# Redesigning a minibinder against a bacterial CHAD domain-containing protein

The target is a bacterial CHAD domain-containing protein.

Target sequence: MTPIGSRDGSDWAERLERLARAIPGVARYQDREGLRETDKQVRAHLADLLGDLSRILERAARRLTEARRLDRLPAVDGVARRVSILADRIRYASYGFAGVFDLHKIRETELAALHRFDLDLMEAVPRLRQPLMTLAEAATDEAAFPQALQAAQAALQDFENRLADRERVVRSLSG

Starting binder sequence: MYKLSKEDRERLYEAFKIEFPGKSEEELEKMFDEALDMTYKAVEKIAEKKGIKLSKEQFISQVMMFFILALNS

In silico complex, binder last:
């Protein structure tokens, strides 16, 4: 997750250095085993990002309890739970099952297509993150909450649809 | 050094704009260009350090991946 003091992007080089250590896939992209390992590492990273968002929303839910806004609690907790489930779906994706997806049998062009879907999913994270952060900040705001909730739910649905589309494509390649 | 297509560059820029709200277009373009250049150099450095030759498609894919992951960090 982007540190609070770095919203101006000033630590970009350090972010890249950390990623290079955490995701050594550049060196492994050139063969099927490297591509598989890179995909797994990228998915774990995305799941961690989503997990952080879920925890932020859980904290917002606790603030609602403390503010005695029990009328808003189910909606915010529900969003947090959906984000957590989404993180798990990504981390333990269907083609992570040993018997569902065999990268040794997938042609290089099909592997490239899977990579593009992963990039598309990664590009969607900011469009999910922003409404979720806004919801967390607006949890106790009477005027902002309804619209923030609706936007968060819509963004979550869009992301879930994208993931479902990817899962469908992956299953068709296995079949 | 291989360059991103106009389409790929625009995809990255649109994602970048979402993460840095409240910036003028001039500021965003400058920040984006700098971030992208750093990302190119990071991928080149990693490939060089490991003695790996990347095809154009592989290089572009890695640049896009690292950029988006850094954006989401």
């Amino acid at each position: 997750m982007t540190p609070i003091g770095s919203r101006d992007g000033s630590d970009w080089a350090e972010r890249l250095e950390r990623l290079a250590r955490a995701i050594p896939g550049v060196a492994r992209y050139q063969d099927r085993e490297g591509l598989r390992e890179t995909d797994k590492q990228v998915r774990a990273h995305l799941a961690d990002l989503l997990g952080d968002l879920s925890r932020i929303l859980e904290r917002a839910a606790r603030r609602l309890t403390e503010a005695r806004r029990l009328d808003r609690l189910p909606a915010v907790d529900g969003v947090a739970r959906r984000v957590s489930i989404l993180a798990d779906r990504i981390r333990y994706a269907s083609y992570g099952f040993a018997g569902v997806f065999d990268l040794h049998k997938i042609r290089e062009t099909e592997l490239a297509a899977l990579h593009r879907f992963d990039l598309d999913l990664m590009e969607a994270v900011p469009r999910l993150r922003q409404p979720l952060m806004t919801l967390a900040e607006a949890a106790t705001d009477e005027a902002a909450f309804p619209q923030a909730l609706q936007a968060a739910q819509a963004a979550l649905q869009d992301f879930e649809n994208r993931l479902a589309d990817r899962e469908r494509v992956v299953r068709s390649l296995s079949g | 050094m291989y360059k991103l297509s106009k389409e790929d560059r625009e995809r990255l820029y649109e994602a970048f704009k979402i993460e840095f709200p409240g910036k003028s277009e001039e500021e965003l373009e400058k920040m984006f260009d700098e971030a992208l250049d750093m990302t190119y150099k990071a991928v080149e450095k990693i490939a060089e350090k490991k003695g790996i030759k990347l095809s154009k498609e592989q290089f572009i894919s890695q640049v896009m991946m690292f950029f988006i992951l850094a954006l989401n960090s």

All structures and binding effects described here are computed, and none has been measured.

## 1. A42G+K50Y

A42G+K50Y is predicted to be severely damaging, so the starting design remains the running best. In the binder's second helix, Ala42 originally rests on target Leu16, and Lys50 on target Ala27. The mutant cannot be placed reliably on the target. Glycine may loosen the helix, or tyrosine may fit poorly, but the two effects cannot be separated.

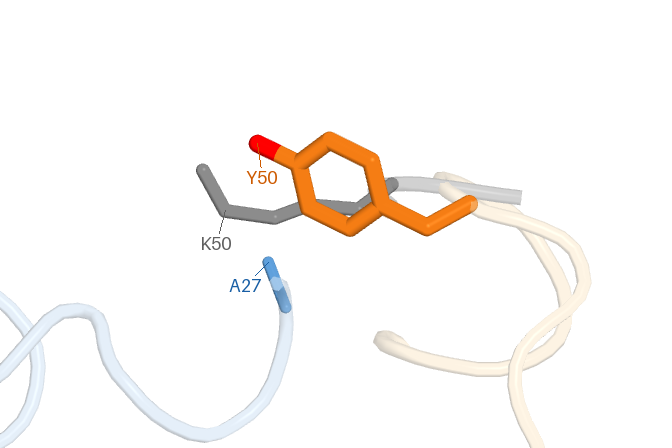
K50Y near target Ala27, with the mutant overlaid on the earlier pose, the old side chain gray, the new one orange and target residues blue. Each close-up shows one of several predicted models, with close polar atoms joined by dashes; only those that persist from model to model count as bonds in the text.

## 2. N72L

With N72L, the modelled interaction gets stronger, and this mutant becomes the running best. Binder Asn72, at the end of the third helix, lies against target Leu49, Val125 and Pro126 and hydrogen-bonds to the backbone of target Met122. Leucine gives up that bond but keeps the nonpolar neighbours, which probably suit it better than they suit a polar amide.

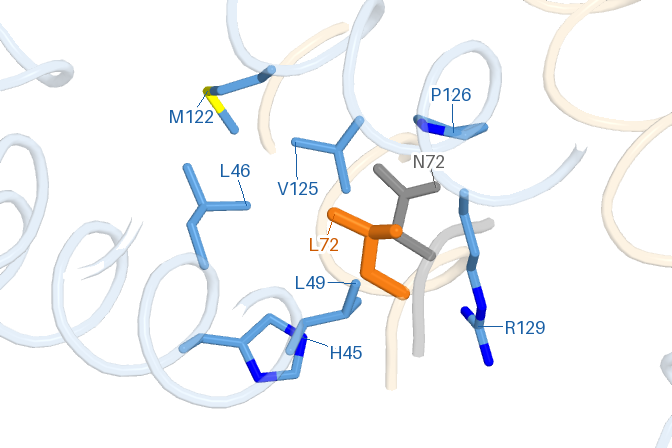
N72L among target Leu49, Met122, Val125 and Pro126.

## 3. E19Q+L69W

E19Q+L69W weakens the modelled interaction and is dropped. In the binder's first helix, Glu19 forms salt bridges with target Arg7 and Arg129, which neutral glutamine cannot make. In the third helix, Trp69 keeps leucine's contacts with target Leu19 and Met122 and adds Ile23, Gln41, Val42 and a hydrogen bond to His45. The lost charge pairing may outweigh this extra packing.

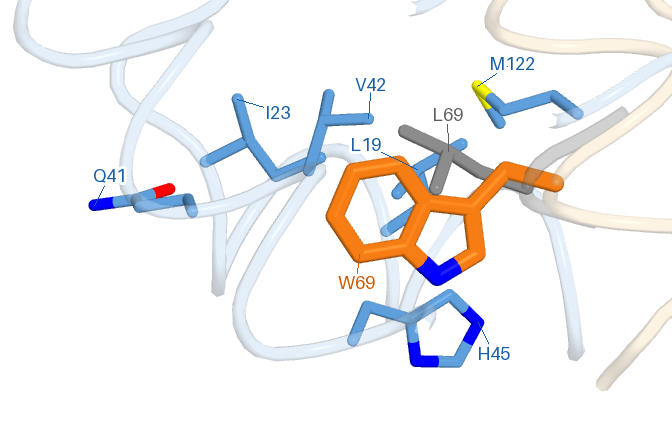
L69W with target Leu19, Ile23, Gln41, Val42, His45 and Met122.

## 4. M65I

M65I is predicted to be tolerated, with no clear gain, so the running best keeps methionine. This third-helix side chain exchanges a contact with target Thr38 for one with target Met122, apparently an even trade.

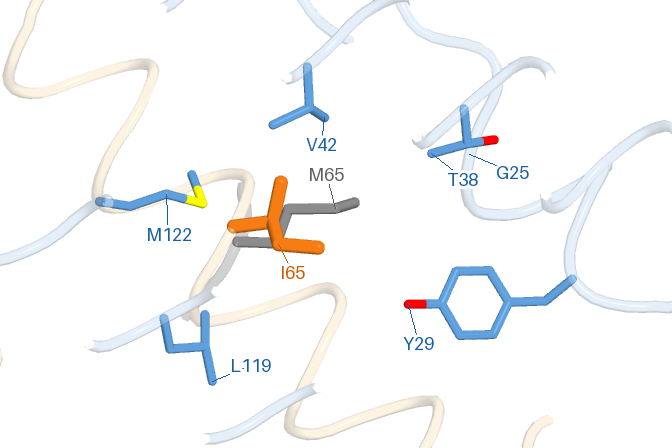
M65I near target Thr38, Val42, Leu119 and Met122.

## 5. A15I+A35N

A15I+A35N is predicted to be advantageous, and both changes are carried forward. Ala15, in the binder's first helix, only grazes target Pro126, whereas isoleucine reaches across target Glu123, Pro126 and Arg127. In the second helix, Asn35 retains alanine's packing and backbone hydrogen bond with target Trp12. Better filling at position 15 is the likelier explanation, though neither change is tested alone.

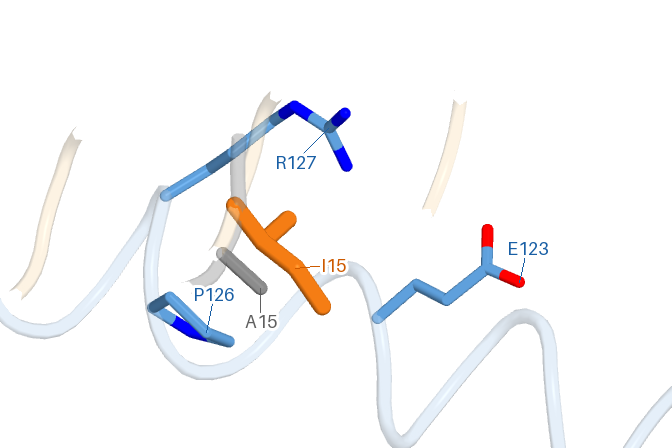
A15I beside target Glu123, Pro126 and Arg127.

## 6. A70M

The modelled interaction gets much weaker with A70M, which is discarded. Ala70, in the binder's third helix, sits against target Trp12, and its backbone hydrogen-bonds to target Arg15. Methionine extends to target Leu16 and Leu19, but the Arg15 bond disappears, as do those from binder Asn35 and Thr39 to Trp12. The longer side chain seems to crowd a closely fitted site.

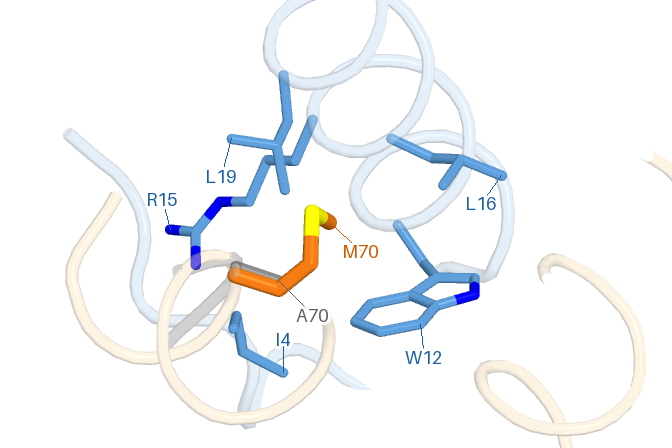
A70M among target Trp12, Arg15, Leu16 and Leu19.

## 7. I68Q+L69W

I68Q+L69W leaves the modelled interaction essentially unchanged and is not kept. Binder Ile68 touches target Met122 and Glu123. Glutamine keeps the former contact and hydrogen-bonds to the backbone of target Leu119, while binder Trp69 makes the same broad contacts as in mutant 3. Tryptophan can therefore be accommodated, which points tentatively to E19Q as the cause of that earlier loss.

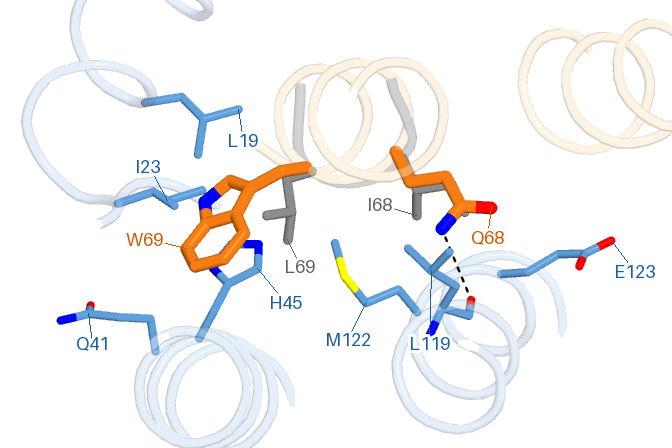
I68Q+L69W with target Leu19, His45, Leu119, Met122 and Glu123.

## 8. S55R+F66V

S55R+F66V is predicted to be highly damaging, and the running best stands. Binder position 55, in a loop, has no stable target contact before or after. Phe66, in the third helix, spans target Leu16, Leu19, Ala20 and Val26. Valine no longer reaches Val26, and hydrogen bonds around target Trp12 rearrange. An underfilled hydrophobic patch is a plausible cause.

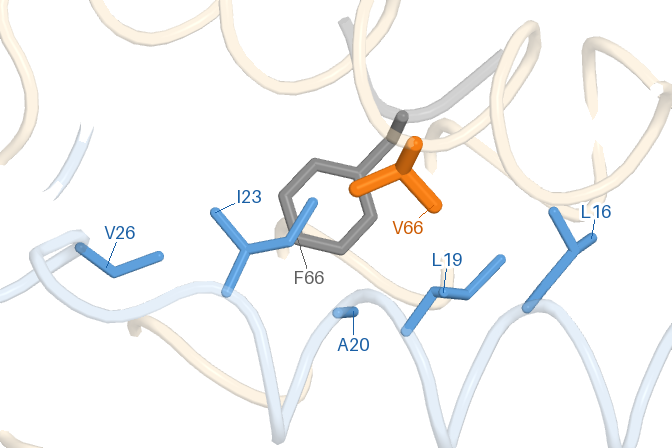
F66V facing target Leu16, Leu19, Ala20 and Val26.

## 9. I68V+L72V

With I68V+L72V, the modelled interaction gets weaker, so neither change is retained. The partners stay the same: target Met122 and Glu123 for binder position 68, and target Leu49, Val125 and Pro126 for position 72. The contacts alone do not explain the loss, although the shorter valines may fit less snugly.

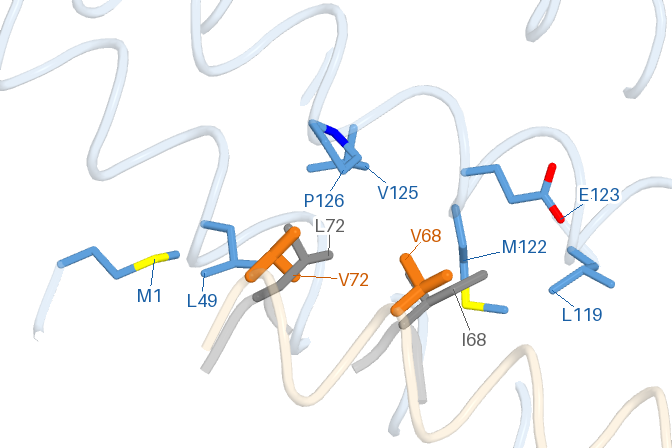
I68V+L72V near target Leu49, Met122, Glu123, Val125 and Pro126.

## 10. R11I+F67D

R11I+F67D is predicted to be very damaging and is set aside. In the running best, first-helix Arg11 forms salt bridges with target Asp120 and Glu123, and third-helix Phe67 leans on target Trp12. No dependable bound arrangement emerges for the mutant. Removing the salt bridges could be costly, as could putting a carboxylate where an aromatic ring was packed.

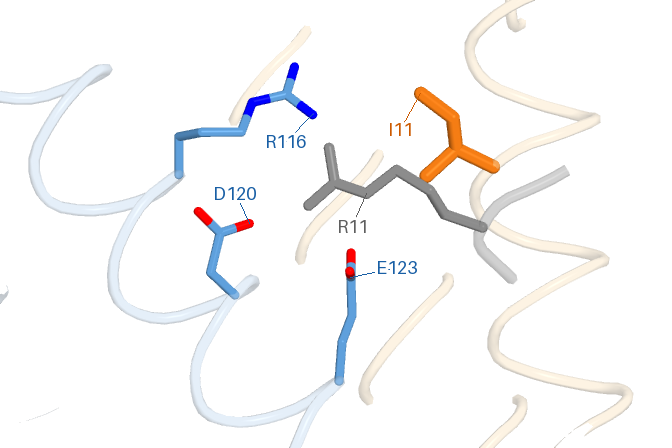
R11I near target Arg116, Asp120 and Glu123, with the mutant overlaid on the earlier pose.

## 11. I15K+Q58L

I15K+Q58L greatly weakens the modelled interaction and is rejected. Binder Lys15 loses isoleucine's contact with target Pro126 and brings a positive charge close to target Arg127, while binder Ile18 loses its hold on Arg127 and Gln130. In the third helix, position 58 shifts from target Tyr29 to Glu108. Charge repulsion and lost packing may both contribute.

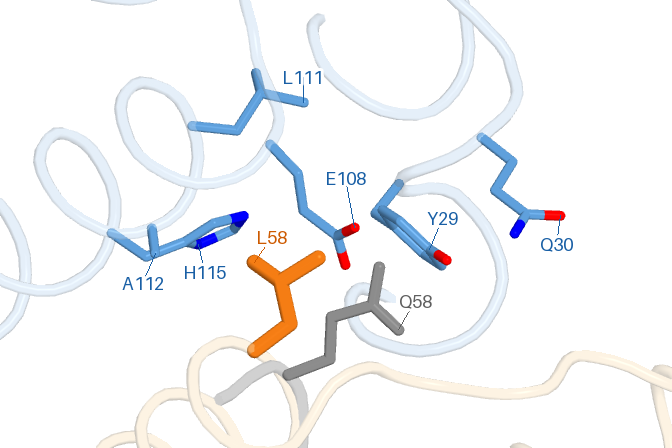
Q58L with target Tyr29, Gln30 and Glu108.

## 12. E27Q+Q58E

E27Q+Q58E strengthens the modelled interaction, giving a new running best. Binder Glu58 keeps glutamine's contact with target Tyr29, hydrogen-bonds to its backbone and forms a salt bridge with target Arg28. These additions may explain the gain despite some packing lost elsewhere. Position 27, in the binder's second helix, has no lasting target contact in either form, though an indirect effect is possible.

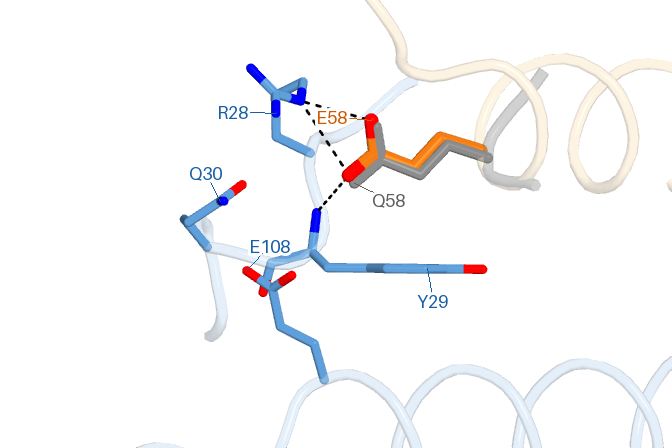
Q58E beside target Arg28 and Tyr29.

## 13. N35M+S73G

N35M+S73G is predicted to be damaging and is not adopted. Like asparagine, binder Met35 contacts target Trp12 and bonds to it through the backbone. The binder's terminal Ser73 rests on target Arg15 and makes a backbone hydrogen bond to target Arg7, whereas glycine only skims the surface. A looser chain end may be responsible, but methionine could also contribute.

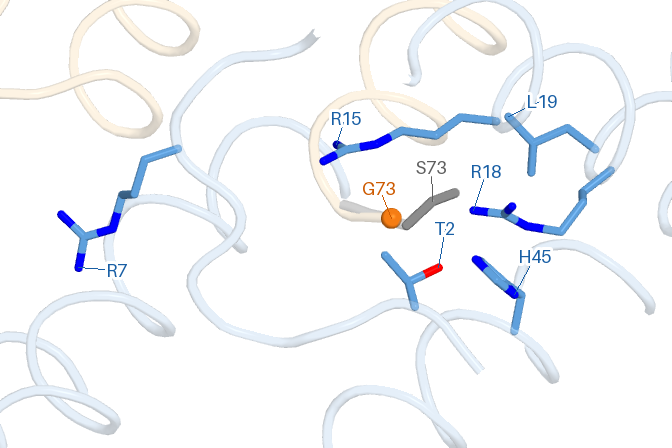
S73G near target Thr2, Arg7, Arg15 and His45.

## 14. N35M+E58Q

The modelled interaction gets weaker with N35M+E58Q, leaving the running best in place. Binder Met35 again preserves the contacts with target Trp12. Binder Gln58 still touches target Tyr29 but loses the bond to its backbone and the salt bridge with target Arg28. This supports a role for glutamate, although N35M is common to this loss and the previous one.

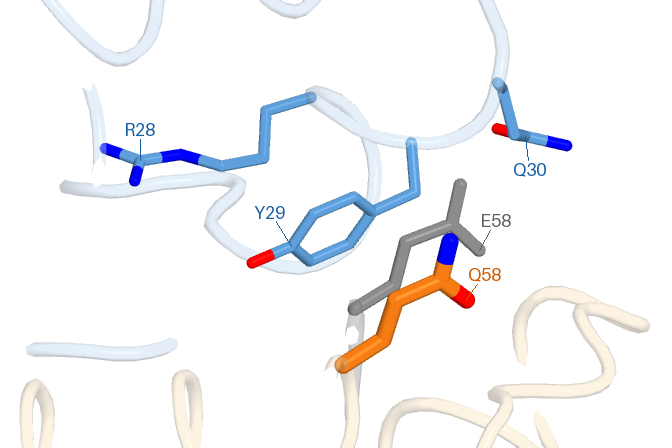
E58Q with target Arg28, Tyr29 and Gln30.

## 15. R11K+L71F

R11K+L71F is predicted to be damaging, and both changes are dropped. Binder Lys11 keeps arginine's salt bridge with target Asp120 but not the one with Glu123. In the third helix, Phe71 retains leucine's contact with target Trp12 and adds Pro126 and a backbone hydrogen bond to Arg15. Arginine's broad charged group may span the two acids better, or the new ring may fit awkwardly.

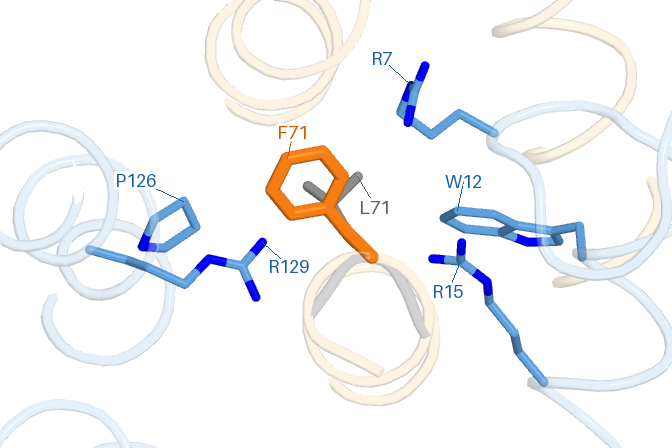
L71F among target Trp12, Arg15 and Pro126.

## 16. K50F+E58Q

K50F+E58Q makes the modelled interaction weaker and is not carried forward. In the running best, Lys50 hydrogen-bonds to the backbone of target Pro24 and Val26. Phenylalanine cannot do this and lies against target Ala27 instead. Binder Gln58 again lacks glutamate's polar links to target Arg28 and Tyr29, so either change could account for the result.

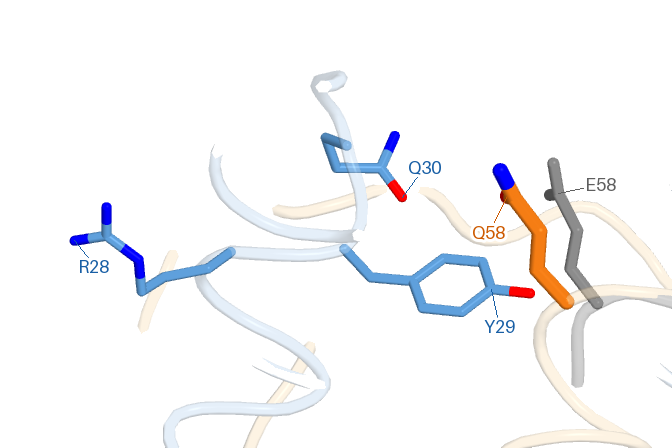
E58Q next to target Arg28, Tyr29 and Gln30.

## 17. N35Y+I68K

N35Y+I68K is predicted to be advantageous, and both changes are kept. Binder Tyr35 maintains the contacts with target Trp12, covers Gly9 and hydrogen-bonds to the backbone of Asp8 and Gly9. Binder Lys68 preserves isoleucine's packing against target Met122 and Glu123, adding a salt bridge to Glu123 and a hydrogen bond to the Leu119 backbone. Both plausibly help by adding polar bonds while keeping their packing. The gain comes even though binder Glu58 loses its salt bridge with target Arg28.

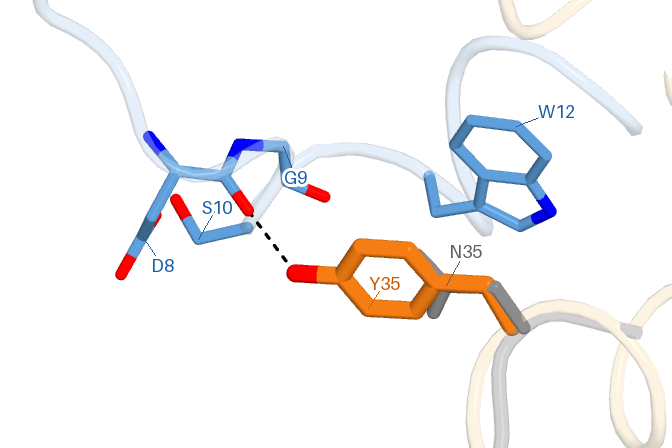
N35Y beside target Asp8, Gly9, Ser10 and Trp12.

## The final design

Mutant 17 is the overall best, with a modelled interaction much stronger than that of the starting design. Relative to the start, it carries A15I+E27Q+A35Y+Q58E+I68K+N72L.

Final binder sequence: MYKLSKEDRERLYEIFKIEFPGKSEEQLEKMFDEYLDMTYKAVEKIAEKKGIKLSKEEFISQVMMFFKLALLS

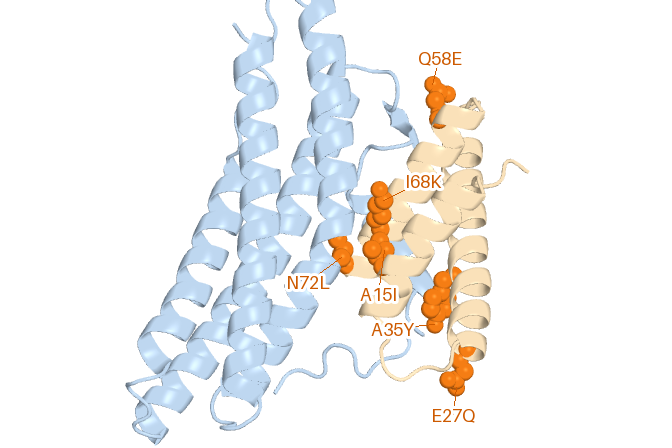
The final complex, with the target pale blue, the binder pale orange and side chains that differ from the start as orange spheres.

## What this target wants from a binder

The predictions favor a closely fitted, largely hydrophobic face on the binder's third helix. Single changes give the clearest evidence: leucine is preferred to asparagine at position 72, against target Leu49, Val125 and Pro126, and alanine is strongly preferred to methionine at position 70, beside target Trp12. Position 65 accepts methionine or isoleucine. Paired changes suggest keeping binder Phe66 against target Leu16 and Leu19, Phe67 against target Trp12, and Ile15 against target Pro126.

Around this core, the predictions favor complementary polar groups, although this evidence also comes from paired changes. Binder Arg11 and Lys68 meet the acidic patch formed by target Asp120 and Glu123, and binder Glu19 pairs with target Arg129. Binder Tyr35 bonds to the target backbone at Asp8 and Gly9, while binder Glu58 suits the loop around target Tyr29.

The modelled losses argue against bulk at binder position 70 and, less certainly, against glycine at 42 or 73, smaller side chains at 66 or 72, a positive charge at 15 and a negative charge at 67. Reaching more of the target is not enough if a side chain disturbs the fit of its neighbours.